Reshaping a nanobody against 4-carboxymuconolactone decarboxylase

The target is 4-carboxymuconolactone decarboxylase from Pseudomonadota: MSDSAFDDNERFLAGLALRKQVLGESHVERSMTAALDDPFLRPIQQMTVEFGWGQVWNRPGLPLKVRSFLSVAFLAALGKHAELRTHIRGALNNGATPEELSEVLLQAAVYCGMPVGLECFRIAKEVLDERPTE

The starting binder is a nanobody: QVQLVESGGGLVQAGGSLRLSCAASGSISNILLTGWYRQAPGKQRELVATILNGGKKYYADSVKGRFTISRDNAKNTVYLQMNSLKPEDTAVYYCRHLISNEGYLTFYWGQGTQVTVSS

Modelled complex:
Amino acid sequence: MSDSAFDDNERFLAGLALRKQVLGESHVERSMTAALDDPFLRPIQQMTVEFGWGQVWNRPGLPLKVRSFLSVAFLAALGKHAELRTHIRGALNNGATPEELSEVLLQAAVYCGMPVGLECFRIAKEVLDERPTE
Amino acid sequence: QVQLVESGGGLVQAGGSLRLSCAASGSISNILLTGWYRQAPGKQRELVATILNGGKKYYADSVKGRFTISRDNAKNTVYLQMNSLKPEDTAVYYCRHLISNEGYLTFYWGQGTQVTVSS
Repeated sequence: MSDSAFDDNERFLAGLALRKQVLGESHVERSMTAALDDPFLRPIQQMTVEFGWGQVWNRPGLPLKVRSFLSVAFLAALGKHAELRTHIRGALNNGATPEELSEVLLQAAVYCGMPVGLECFRIAKEVLDERPTE
Repeated sequence: QVQLVESGGGLVQAGGSLRLSCAASGSISNILLTGWYRQAPGKQRELVATILNGGKKYYADSVKGRFTISRDNAKNTVYLQMNSLKPEDTAVYYCRHLISNEGYLTFYWGQGTQVTVSS
């Protein structure tokens, strides 16, 4: 590997910085390292970082917390629970309150179904219980 | 209100070295990334070096091994050490910060500093 495994263009680098800010440095580094170890994973990681984070999340029109709330609602509705857990942690680490997350999940429950709401509240409670009480 | 001021440019002979500084002032919140860019006359501005908040660094192929980006958090200053300079490195060099302020993202640019490498 004489060169980077990724296209380190401007959008990708901005996306990488932003993903680390929102989801946490160690979480992102594990995902990127997995892609270094398995070339099959590199294209989807390139697209996730460059287009998801570098193109959309990097837009100035919404604050990061609002983008996190949208992501939580979408992931809850789609049943993507591993990713939901990651984005709940990211939201909390970047200033979301448990009350705000409760409001987002209540909105998702009403629009997407009570079983979705009940399951995602259990997931959110597990994430909240990982954190110090004070 | 953030202002970036580049310094350290000038005239240097091929093979020489310069160290550019990008000092940030104002309401400095969370700097996620800093990039150094250059623009030669009649050319598009190009990214030459980047440092992420966590310290990881990236370089354009044209400067790799010759340029080093670094940060001094105590002084709110980012540096570009330019060694083994070539006439092709002649350009105005700009720094740019990506800053998160209350969750809103803004890019800030410096005014630029001229680097001229004579053959």

The site includes a target helix bearing Glu10, Leu13, Ala14, Ala17, Leu18 and Gln21, and a stretch from Asn58 through a loop to Leu64. Numbering is sequential along each chain, with no antibody scheme. Every structure and outcome here is computed, and nothing has been assayed. Each candidate is built from the best design so far, the parent, and changes are always to the binder.

We begin with valine in place of Leu105, a CDR3 residue lying against the target's Leu18, Asn58 and Leu64. The valine form is predicted to grip the target more tightly and becomes the parent. Valine keeps Asn58 and Leu64 but here lets go of Leu18, so a better fit for the compact side chain is a likelier reason than extra contact.

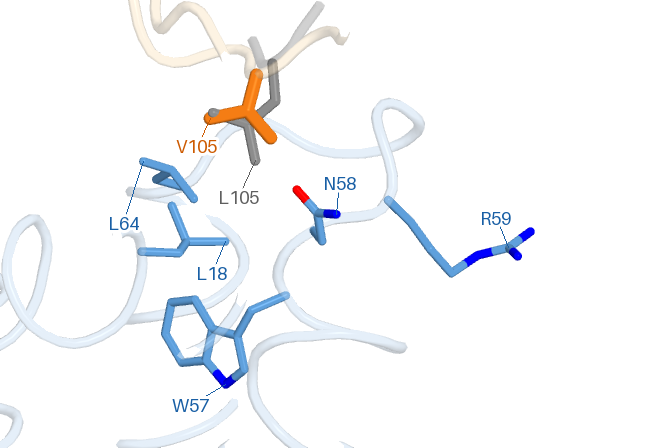
Valine in place of Leu105 near the target's Leu18, Asn58 and Leu64, with the old side chain gray, the new one orange and target residues blue. These views use one predicted model apiece and draw its polar contacts as dashes; the text counts only contacts that most of the models share.

The next candidate has phenylalanine in place of Asn30, aspartate in place of Tyr58, lysine in place of Tyr104 and tryptophan in place of Val105. On the target, these residues respectively hydrogen-bond to Gln21, cover Asp8 and Leu13, rest on Leu62 and Pro63, and meet Asn58 and Leu64. At a first look, the set seems to hurt predicted binding badly. No reliable pose emerges. Crowding at 105 and the loss of both tyrosines are plausible causes that cannot be separated.

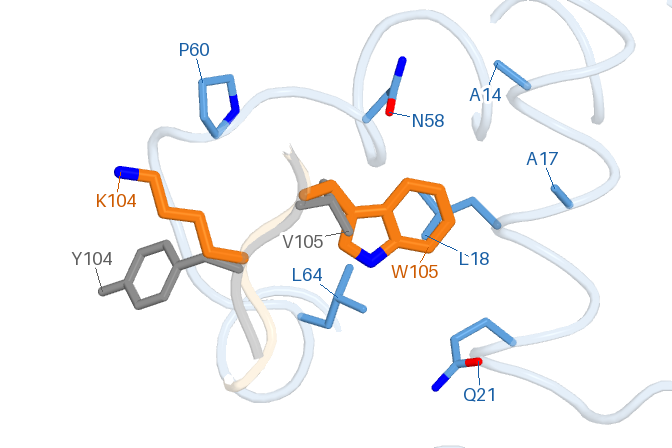
Tryptophan at 105 and lysine at 104, laid onto the parent's pose near the target's Leu18, Asn58, Pro60 and Leu64.

Now take serine in place of Asn30, the CDR1 partner of the target's Gln21. It seems that this change is inconsequential for predicted binding, and the parent stays. Serine makes no lasting contact, which suggests that the asparagine's hydrogen bond is worth little.

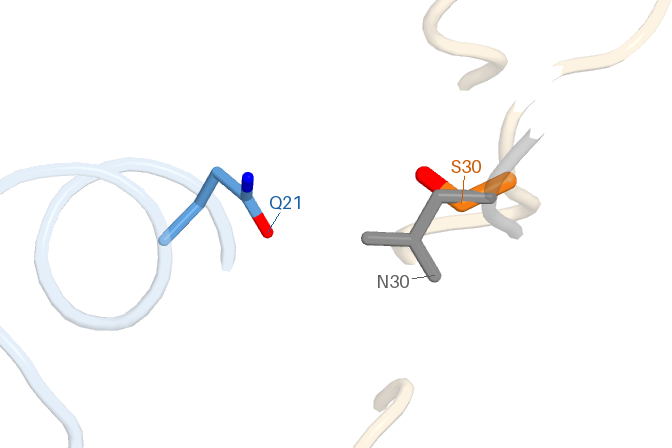
Serine in place of Asn30, beside the target's Gln21.

Lysine in place of that same Asn30 comes paired with aspartate in place of Thr106, a CDR3 residue with no stable contact. This variant, set against the parent, is a stronger binder in the model, and both changes carry forward. Lysine keeps the hydrogen bond to the target's Gln21 and also packs against it, as a long side chain can. Asp106 meets the target's Pro60, and the binder's Phe107 gains Ala14. The added packing may explain the gain, but neither change is tested alone.

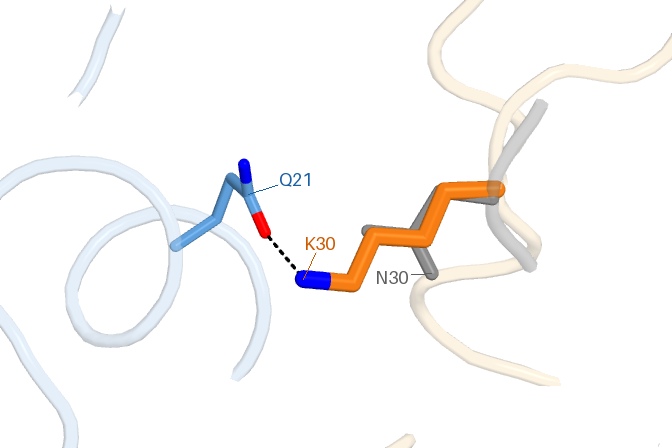
Lysine in place of Asn30, beside the target's Gln21.

Consider asparagine in place of Lys30, glycine in place of Glu102, leucine in place of Val105 and serine in place of Asp106. Lys30 holds the target's Gln21, Glu102 has no regular partner, Val105 now reaches Leu18 as well as Asn58 and Leu64, and Asp106 touches Pro60. This form is expected to grip less tightly and is dropped. Asn30 retains only the hydrogen bond, Gly102 and Ser106 make no lasting contact, and Phe107 leaves Ala14. Leucine meets the same residues as valine. Undoing earlier gains probably accounts for the decline, though glycine may also loosen the loop.

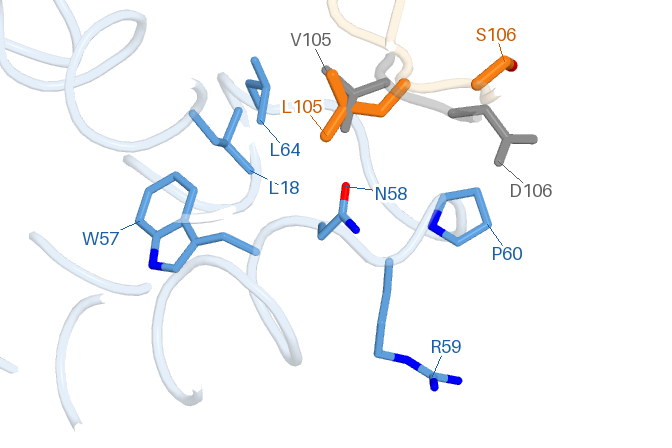
Leucine at 105 and serine at 106, near the target's Leu18, Asn58, Pro60 and Leu64.

Another candidate puts isoleucine in place of Leu52, asparagine in place of Gly54 and arginine in place of both Tyr58 and Val105. In CDR2, Leu52 lies on the target's Leu16 and Ala17, Gly54 grazes Glu25, and Tyr58 covers Asp8 and Leu13. Val105 sits among Leu18, Asn58 and Leu64. The set appears to hurt modelled binding severely, and no trustworthy pose results. Arginine among the leucines around 105 is one suspect, since burying a charge is costly, but any of the changes could contribute.

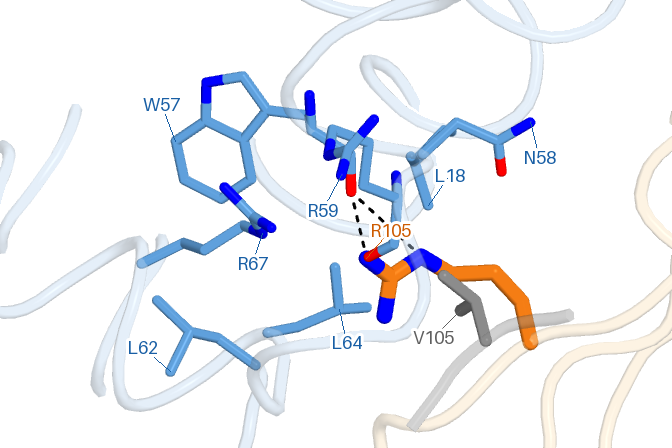
Arginine in place of Val105, near the target's Leu18, Asn58, Leu64 and Arg67.

Next come aspartate in place of Ser29, isoleucine in place of Leu32 and tyrosine in place of Leu33, all in CDR1, with aspartate in place of Gly54. Ser29 has no steady partner, Leu32 leans on the target's Gln21, Leu33 on Leu13 and Ala17, and Gly54 brushes Glu25. It seems that the combination is favorable to predicted binding, and it becomes the parent. Asp29 stays free, Ile32 settles on Ala17 and Leu18, and Tyr33 covers Leu13 and Ala14. Asp54 forms a salt bridge with the target's Lys20, though close to the like-charged Glu29. The binder's Leu98 gains the target's Asn58, while its Lys56 comes near the positive Lys20. Better nonpolar packing and the new ion pair may both help, and the credit belongs to the group.

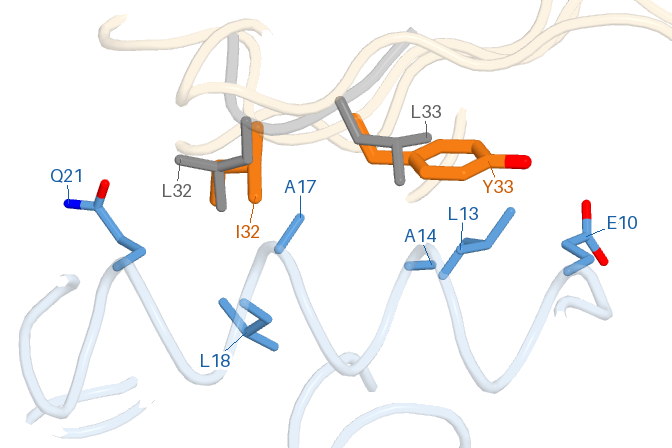
Tyrosine at 33 and isoleucine at 32, near the target's Leu13, Ala14, Ala17 and Leu18.

We turn to tryptophan in place of Tyr33, which covers the target's Leu13 and Ala14, and lysine in place of Tyr104, which rests on Leu62 and Pro63. The variant is a weaker predicted binder than the parent. Tryptophan spreads over Glu10, Leu13, Ala14 and Ala17, while lysine keeps only Pro63. Either the larger ring fits poorly or the lost packing at 104 outweighs it. Touching more residues need not improve a design.

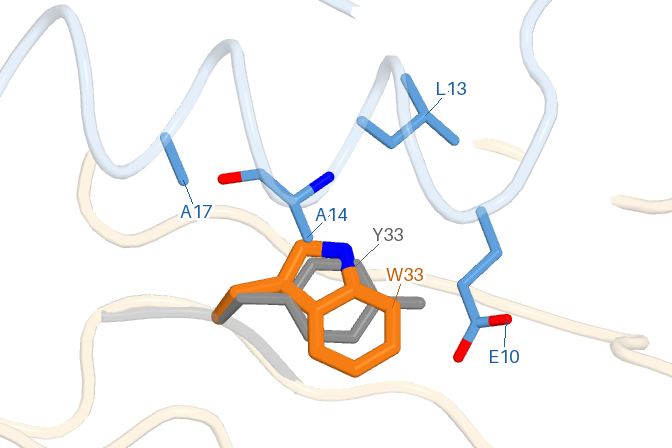
Tryptophan in place of Tyr33, near the target's Glu10, Leu13, Ala14 and Ala17.

Methionine in place of Tyr33 alters the contact with the target's Leu13 and Ala14 on its own. The methionine form is computed to grip less tightly, so tyrosine stays. Methionine reaches Ala14 and Ala17 but misses Leu13, and the binder's Phe107 slips off the target's Asn58. A flat ring probably covers this part of the helix better than a flexible chain.

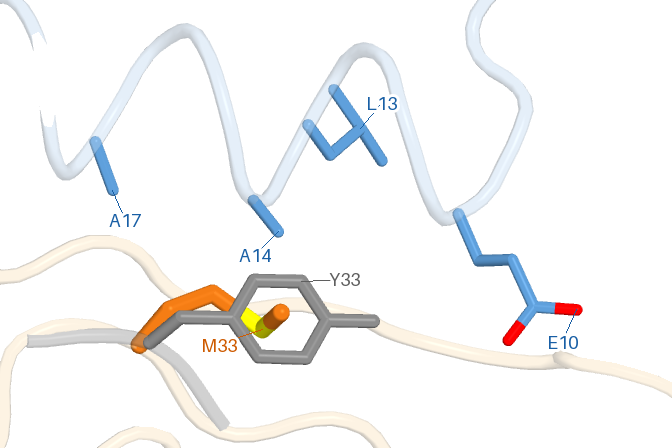
Methionine in place of Tyr33, near the target's Leu13, Ala14 and Ala17.

Arginine in place of Asn101 changes a CDR3 residue with no lasting target contact. It looks neutral for predicted binding and is not kept. Arginine finds no partner either, presumably remaining in solvent. Phe107 again loses the target's Asn58, so that loss is unlikely to explain the methionine result by itself.

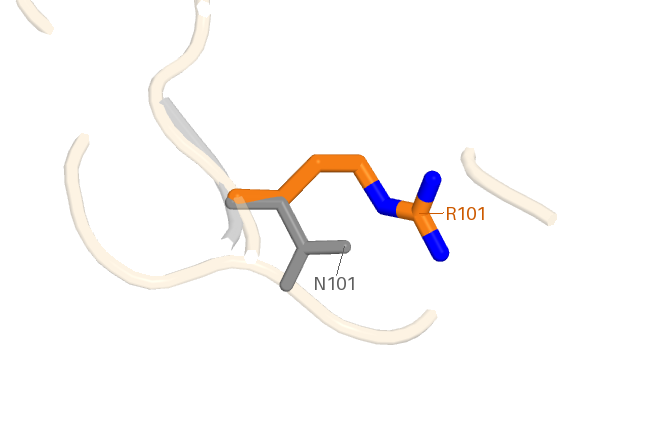
Arginine in place of Asn101, with no target residue close enough to draw.

Arginine in place of Asn101 returns alongside asparagine in place of Lys56, a CDR2 residue that forms a salt bridge with the target's Glu29 but sits near Lys20. It seems that the pair makes no real difference to predicted binding, and the parent stands. Asn56 only skims those residues, Arg101 stays free, and Phe107 leaves Asn58. Removing an attraction and a repulsion together may roughly cancel.

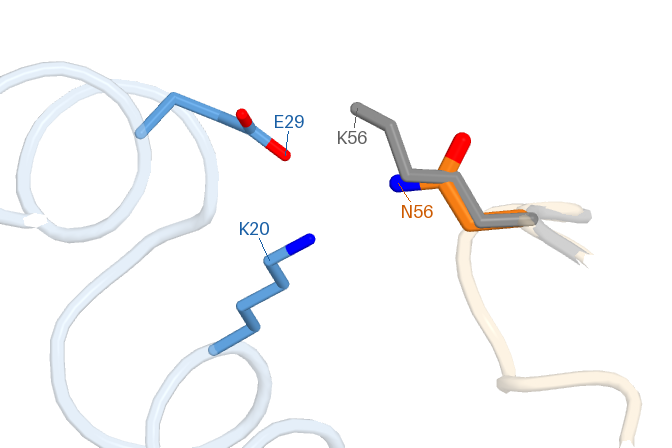
Asparagine in place of Lys56, near the target's Lys20 and Glu29.

Now put glutamine in place of Lys56, again beside the target's Lys20 and Glu29. This variant is an equivalent binder in the model and is not adopted. Glutamine hydrogen-bonds to Lys20, and the binder's Asp54 gains contact with Glu25. Position 56 appears tolerant of different polar side chains.

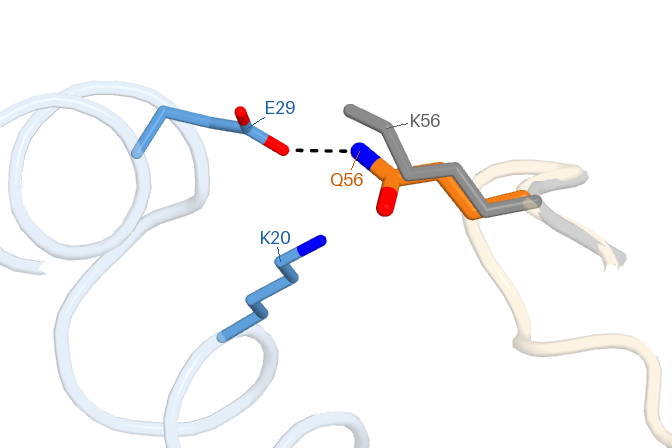
Glutamine in place of Lys56, near the target's Lys20 and Glu29.

Another set has valine in place of Ile32, arginine in place of Tyr33, serine in place of Thr50 and tyrosine in place of Phe107. On the target, Ile32 touches Ala17 and Leu18, Tyr33 touches Leu13 and Ala14, Thr50 meets Leu13, and Phe107 meets Ala14 and Asn58. This form is predicted to grip far less tightly and has no dependable pose. Every change trims a side chain or adds polarity against a largely nonpolar surface, a likely shared cause.

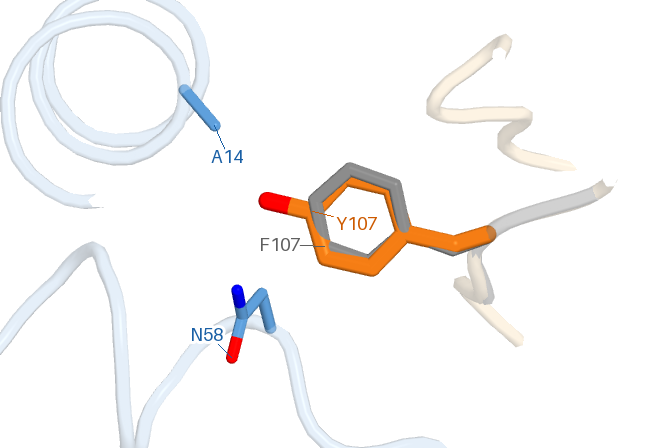
Tyrosine in place of Phe107, laid onto the parent's pose near the target's Ala14 and Asn58.

Consider phenylalanine in place of Tyr33, over the target's Leu13 and Ala14, with glycine in place of Leu52, which now spans Leu13, Leu16 and Ala17. The pair seems neutral for computed binding, so the parent remains. Phenylalanine keeps the tyrosine's contacts and adds Ala17, which glycine scarcely reaches. Thr50 loses Leu13 and Phe107 loses Asn58, while Asp54 packs against Lys20 and clears Glu29. The tyrosine hydroxyl looks dispensable, but gains may be masking a cost at 52.

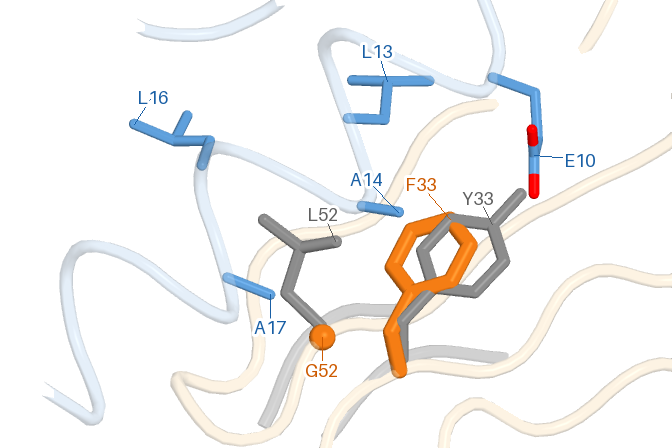
Phenylalanine at 33 and glycine at 52, near the target's Leu13, Ala14, Leu16 and Ala17.

Take lysine in place of Leu98, which contacts the target's Asn58, and glutamate in place of Tyr104, which lies on Leu62 and Pro63. It seems that these CDR3 changes are strongly unfavorable to predicted binding. No credible pose is found. Both put charges where uncharged side chains packed, and either could be responsible.

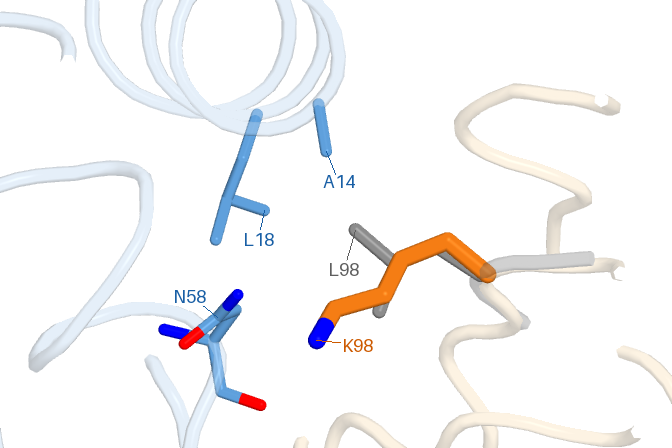
Lysine in place of Leu98, laid onto the parent's pose near the target's Ala14, Leu18 and Asn58.

The best design carries Asp29, Lys30, Ile32, Tyr33, Asp54, Val105 and Asp106, and is predicted to bind far better than the start: QVQLVESGGGLVQAGGSLRLSCAASGSIDKIIYTGWYRQAPGKQRELVATILNDGKKYYADSVKGRFTISRDNAKNTVYLQMNSLKPEDTAVYYCRHLISNEGYVDFYWGQGTQVTVSS

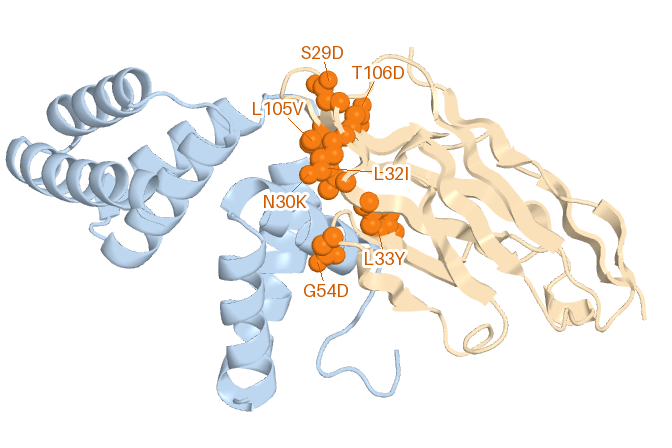
The whole final complex, with the target pale blue, the binder pale orange and side chains that differ from the start as orange spheres.

The predictions favor nonpolar cover for the target's helix from Leu13 to Leu18, using a tyrosine or phenylalanine ring at binder position 33, supported by Ile32 and Tyr58. Toward the target's loop, they favor compact valine at 105, tyrosine at 104 over Leu62 and Pro63, and hydrophobic residues at 98 and 107. Polar partners complete the modelled interface: Lys30 for the target's Gln21, Asp54 for Lys20, and Tyr37 and Arg96 for Glu10. The last two, like the backbone hydrogen bond from Gly103 to the target's Leu64, are never varied. Positions 56 and 101 appear forgiving. The predictions argue against methionine at 33 and, on evidence from combined changes only, against a bulky residue at 105 or a charge at 33, 58, 98, 104 or 105.